Sequence changes in a minibinder against an integrating conjugative element protein

The target is an integrating conjugative element protein from Pseudomonadota: MLVITDSRHPVKTMGGERLIELDEAYRIEAELSAELPAEPEQATVLVKRRLNSGGTDLQRRIASAYQGVTDAWSLGITSIPAVVVDQRYVVYGEPDVARAVARIEQHRRAQP

The starting design is a minibinder of 74 residues: NPADEVVVDGVRIGRIDPNDPEHRRMLRAVREAVADLKKAQSDFLDGSGSLKTFLAAFKKAASMYKLFKYDIPQ

Predicted structure:
């Protein structure tokens, strides 16, 4: 089960779902660019250190954030928050994930 | 596909449509920006590319989600 939103549209999680926040890469850019020295060589050293940080591997976070955006686009969603079940069914506009799942299950039972 | 959607109490329930031509065009643009970022990041880390080029590619790719026509609740 997949939930797609952004940090400005919080969802009530139920546990076990994958959460994609579409603005995560945007927030990472702000962290990477924060408080850079004016001297270009010093800024370069600092950014390289941030990217190679062992305890908080920004390169893995970056890859994960862009995989999330790519996955959201590949599913063909048109609104957020979105709750996607079985890579097929979607609920838009229901930020309570448990309620969204219940609506999908009711909808599936009504399908021919 | 909007034709298959049902609205119950303001909540839209339906099926995803990964084959929409506009969406597929936008997906290609996102993938290209991410590929450009991966190259700019690699070039930056090995010393063959500039910080400026890397951060510009990063900002472009990070902004691609804003090109979606998301219906965001008011």
């Amino acid at each position: 089960m997949l939930v797609i939103t952004d940090s400005r549209h919080p969802v009530k999680t139920m546990g076990g779902e994958r959460l994609i926040e579409l603005d995560e890469a945007y927030r990472i850019e702000a962290e990477l660019s924060a408080e850079l020295p004016a001297e270009p060589e010093q800024a370069t050293v600092l950014v390289k250190r941030r990217l190679n940080s062992g305890g908080t591997d920004l390169q893995r976070r970056i890859a994960s954030a862009y995989q999330g955006v790519t996955d959201a686009w590949s599913l063909g969603i048109t609104s957020i928050p979105a709750v996607v079940v079985d890579q097929r069914y979607v609920v838009y506009g229901e930020p309570d994930v448990a309620r969204a799942v219940a609506r999908i299950e009711q909808h599936r039972r009504a399908q021919p | 596909n909007p034709a298959d959607e049902v609205v119950v109490d303001g909540v839209r329930i339906g099926r995803i449509d990964p084959n929409d031509p506009e969406h597929r065009r936008m997906l290609r643009a996102v993938r290209e920006a991410v590929a450009d970022l991966k190259k700019a990041q690699s070039d930056f880390l090995d010393g063959s590319g500039s910080l400026k080029t890397f951060l510009a590619a990063f900002k472009k790719a990070a902004s691609m989600y804003k090109l979606f026509k998301y219906d965001i609740p008011q």

All structures and binding effects described here are computed rather than measured.

The first trial makes three mutations in the binder: G14F, F44T and K59Y. Predicted affinity stands far below that of the starting design. Binder F44 lies against the target's T44, V47, K48 and L51, whereas a threonine there only grazes K48. The new F14 keeps its backbone hydrogen bond to target V90 and reaches Y92, but binder R12 loses its own backbone bond to that tyrosine. Y59 finds target Y26. Lost aromatic packing and disturbed strand pairing are both plausible causes, though the trial cannot separate them. The starting design remains the current lead.

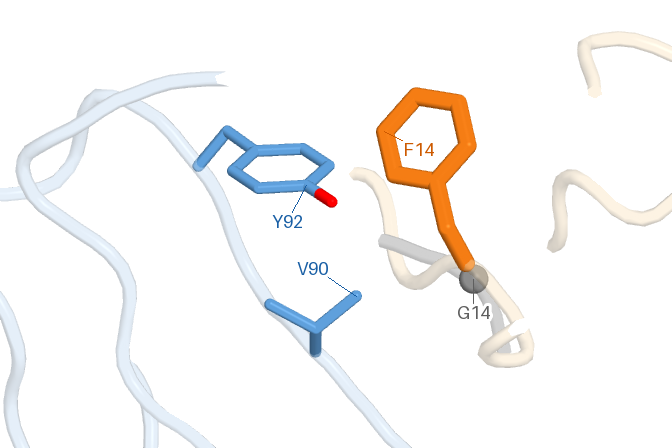
G14F beside target V90 and Y92, with the old side chain in gray, the new one in orange and target residues in blue. Dashes in these pictures mark polar contacts in a single prediction; the description keeps to bonds found in a majority of the models.

The next trial is I16L, which is predicted to be affinity-neutral. In this binder loop, leucine keeps the contacts with target L75, R88 and V90 and the backbone bond to R88, while trading Q87 for I77 and V84. The two equally sized hydrophobic side chains seem to serve about equally well, and isoleucine stays.

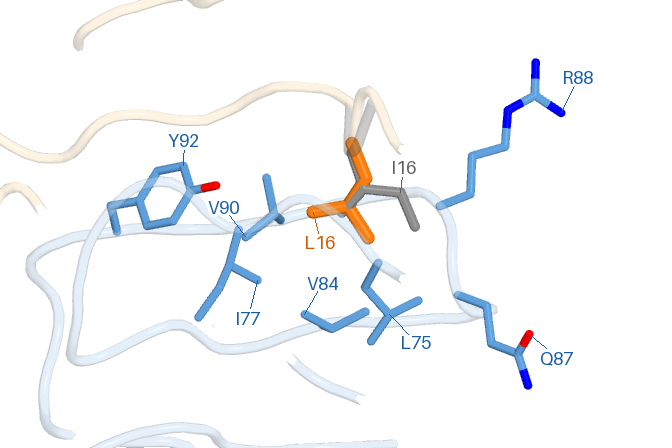
I16L among target L75, I77, V84, Q87, R88 and V90.

For Y70F, the computed binding verdict is neutral. Without its hydroxyl, this loop residue still rests on target T78, S79 and I80, though it leaves L22 and I77. That suggests the hydroxyl adds little here. The mutation is not kept.

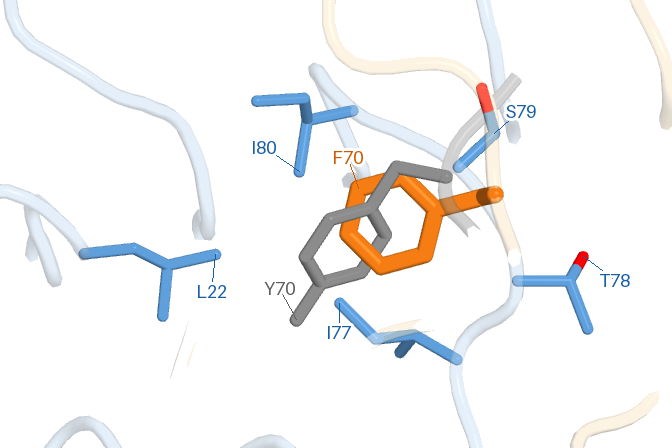
Y70F with target L22 and the loop from I77 to I80.

The M26F variant roughly matches the current lead in predicted affinity. Methionine in the binder's first helix leans on target W73, and phenylalanine does the same without finding another partner. An aromatic ring brings no evident benefit at this position, so the current lead is unchanged.

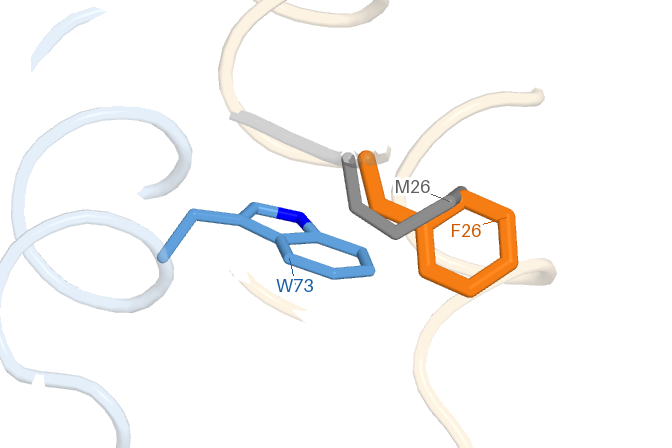
M26F next to target W73.

After P18Q, modelled affinity stands about level with that of the current lead. The loop proline only brushes target S74, L75 and G76. Glutamine hydrogen-bonds to the S74 backbone and settles against L75, while binder I16 loses touch with target Q87. The new bond may do little more than replace one with water. Proline is retained.

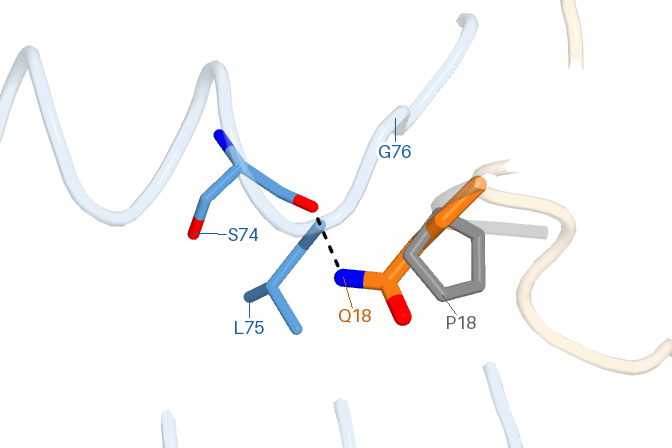
P18Q near target S74, L75 and G76.

The mutation I16V is predicted to enhance affinity. Valine keeps the backbone bond to target R88 and the packing with R88 and V90, gives up L75 and Q87, and picks up V84. Leucine also reaches V84 without a benefit, so that contact alone is an unlikely explanation. The shorter branched side chain may simply fit more comfortably. This variant becomes the current lead.

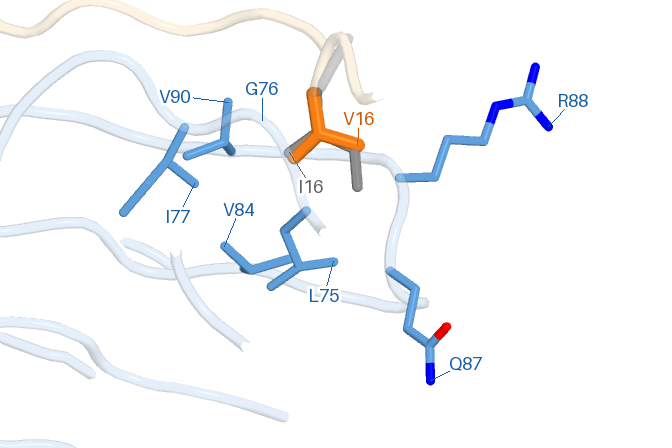
I16V with target L75, V84, Q87, R88 and V90.

Looking at G14A, D17N and Y65F together, the predicted binding verdict is unfavorable. A14 preserves the backbone bond to target V90, N17 gains one to target L75, and F65 covers target L22, D23 and Y26 as tyrosine does. Nearby, binder I13 loses target V91 and binder V16 loses target V84. The added methyl at position 14 could be shifting the strand, but any of the three mutations may be responsible. None is carried forward.

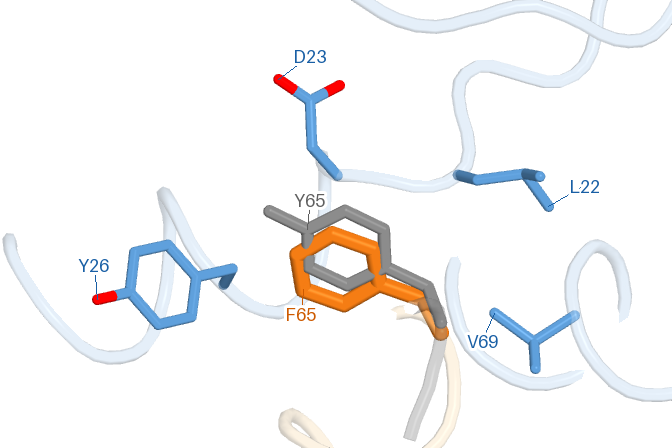
Y65F against target L22, D23, Y26 and V69.

With N1W on the binder, computed affinity decreases relative to the current lead. The terminal asparagine has no stable partner, while tryptophan spreads over target Y89, I104, H107, R108 and Q111, with a backbone hydrogen bond to Q111. Elsewhere, binder L27 loses target T70. These contacts do not explain the decline, and they show that more contact need not mean a better design. N1W is dropped.

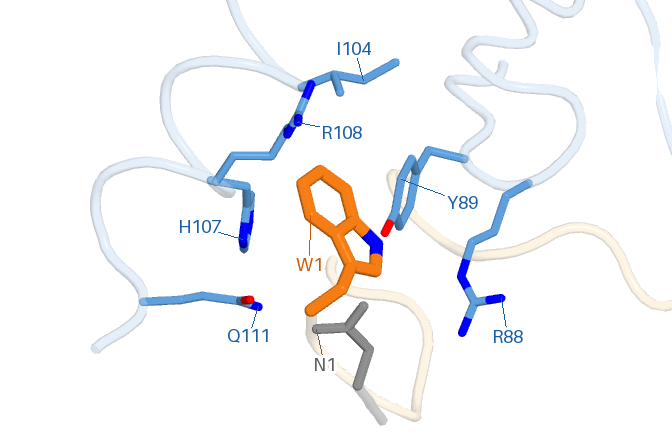
N1W with target R88, Y89, I104, H107, R108 and Q111.

Predicted affinity after D17V falls below that of the current lead. The loop aspartate skims target L75 and G76, and with valine a backbone bond forms to L75. Binder Y70 gains target S79, but binder H23 and F58 lose their packing against target W73 and Y66, respectively. Those losses may outweigh the gains, and aspartate stays.

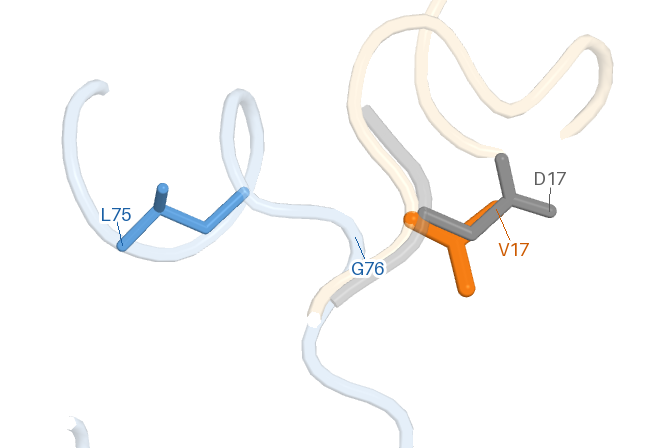
D17V beside target L75 and G76.

R12E is modelled as affinity-reducing. On the binder's second strand, both residues lie against target Y92 and pair with its backbone, so the contacts offer no explanation. Reversing the charge may be unfavorable, perhaps because target E94 is in the neighborhood. Arginine is kept.

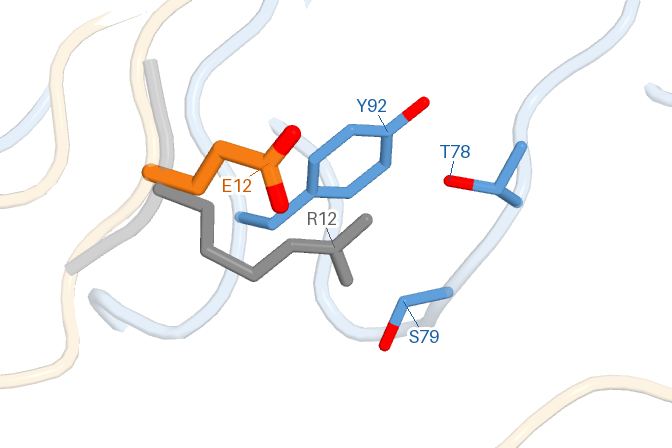
R12E with target T78, S79 and Y92.

For G14S, the computed verdict on binding is unfavorable. Serine maintains the backbone bond to target V90, but binder V16 again loses target V84. Every variant with a side chain at position 14 has fared worse, and this one isolates the substitution. Glycine probably lets the strand sit closely against the target, and it remains in place.

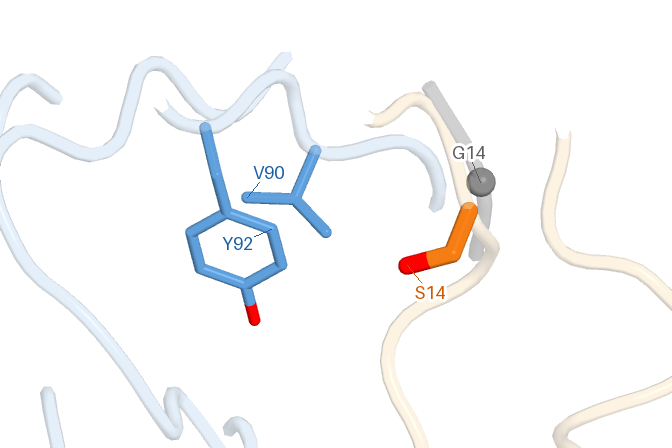
G14S beside target V90 and Y92.

The H23A variant has increased predicted affinity relative to the current lead. Histidine in the first helix touches target W73 and G76 and hydrogen-bonds to the I77 backbone. Alanine keeps the packing and loses the bond. Meanwhile, binder K69 forms backbone bonds with target T78 and I80, binder A62 gains target Y26, and binder F58 loses target Y66. A smaller residue may leave room for the binder's tail to pair with the target loop. H23A joins I16V in the current lead.

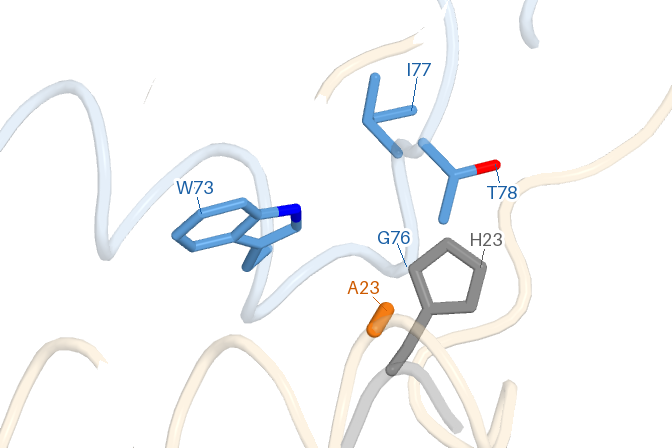
H23A with target W73, G76, I77 and T78.

After A23R, expected affinity stands below that of the current lead. Arginine restores the bond to the target I77 backbone and still touches G76, but it leaves W73. Binder F58 regains target Y66, while binder K69 loses its backbone bond to target I80. Both larger residues tried here bond to I77 and do worse than alanine, which supports the idea that space matters more than that bond. Alanine stays.

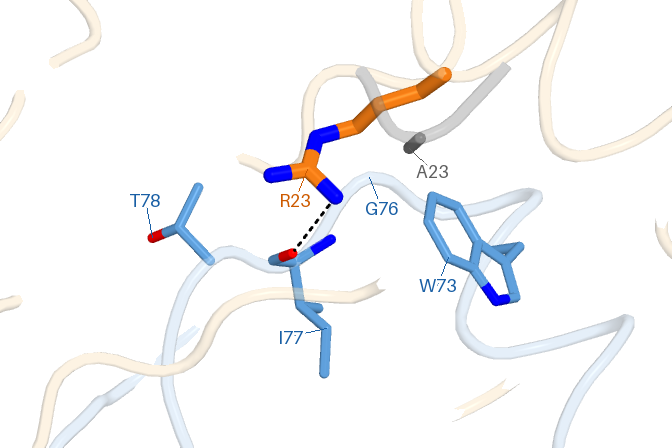
A23R with target W73, G76, I77 and T78.

V30Y is computed to be affinity-enhancing. From the first helix, valine reaches only target W73, whereas tyrosine spans Y66, V69 and W73. Binder F58 also gains target A25. There are losses: the backbone bond from binder F44 to target K48, and the packing of binder L45 and F54 against target L51 and L32, respectively. Broader coverage of an aromatic, hydrophobic helix face appears to outweigh them, and V30Y is carried forward.

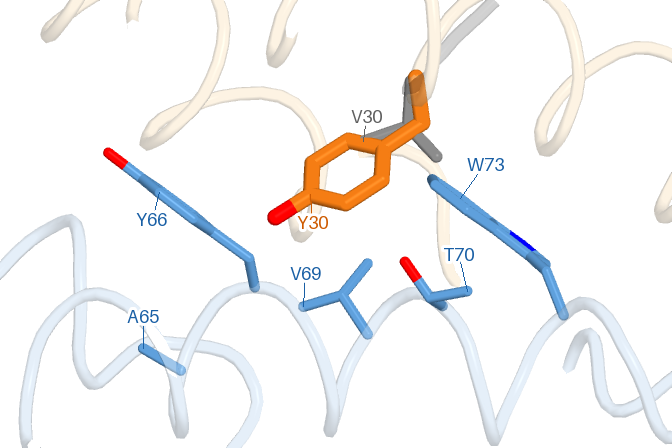
V30Y along target A65, Y66, V69, T70 and W73.

Taking M26N, L37A and D71S together, the predicted binding verdict is favorable. N26 still meets target W73, A37 retains only a glancing contact with target Y66, and S71 keeps the tail's backbone bond to target I80. The contacts that binder F44, L45 and F54 lost in the previous trial return, although binder K69 stops packing against target S79. Trimming L37 may make room near Y30, since both contact target Y66, but no single mutation can be credited. All three enter the current lead.

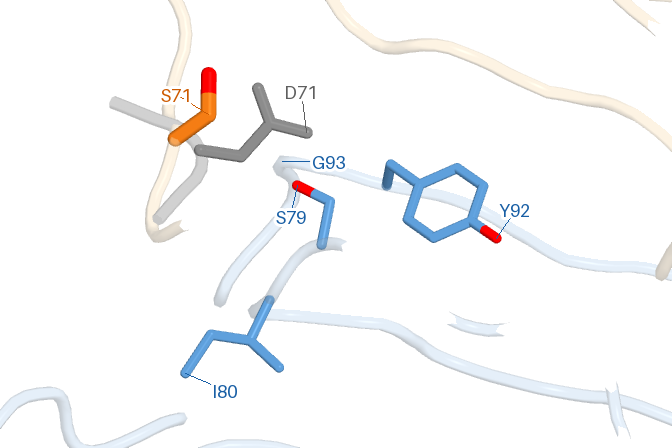
D71S near target S79, I80, Y92 and G93.

A variant with L51R, F58L and K59E in the binder's second helix roughly matches the current lead in modelled affinity. R51 keeps target A43 and V47 and adds packing and a hydrogen bond with T44. L58 holds target E29 and Y66 but gives up A25, I28, L32 and I62, and E59 draws back from the like-charged target E29. Binder S63 loses its packing with target Y26, and binder K66 its hydrogen bond to it. Gains and losses may offset each other, and the mutations are not kept.

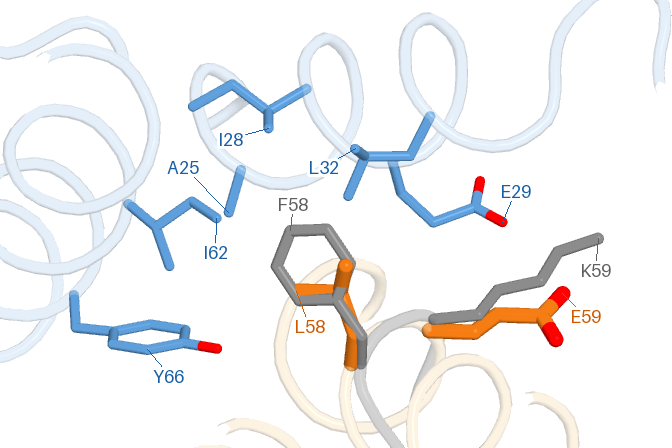
F58L and K59E with target A25, I28, E29, L32, I62 and Y66.

The best design of the series carries I16V, H23A, M26N, V30Y, L37A and D71S. It is predicted to bind far better than the starting design, and its interface is modelled with confidence.

Its sequence is: NPADEVVVDGVRIGRVDPNDPEARRNLRAYREAVADAKKAQSDFLDGSGSLKTFLAAFKKAASMYKLFKYSIPQ

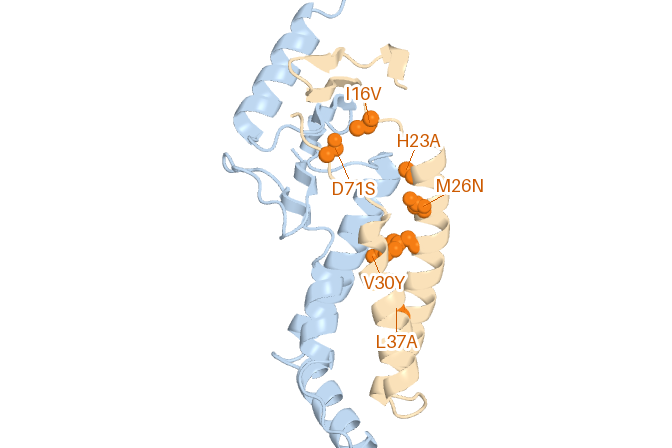
The whole final complex, with the target in pale blue, the binder in pale orange and side chains that differ from the start as orange spheres.

Against this target, the predictions favor a binder that pairs backbone to backbone in two places. Binder R12, G14 and V16 bond to target Y92, V90 and R88, and the best results come with arginine rather than glutamate at 12, glycine at 14 and compact valine at 16. In the tail, binder K69 and S71 pair with the target loop at T78 and I80, apparently helped by a small alanine at binder position 23.

The favored design also covers the target's helices with aromatic side chains: binder Y30 across target Y66, V69 and W73, binder F44 and F54 around target V47 and L51, and binder F58 and Y65 along the target stretch from L22 to L32. Of these, only Y30 is tested on its own. Binder positions 18, 26 and 70 look tolerant of the substitutions tried. The predictions argue against a side chain at 14, bulk at 23, valine at 17, tryptophan at 1 and, less certainly, shrinking F44. They also give no reason to pursue an extra hydrogen bond or contact at the expense of the surrounding fit.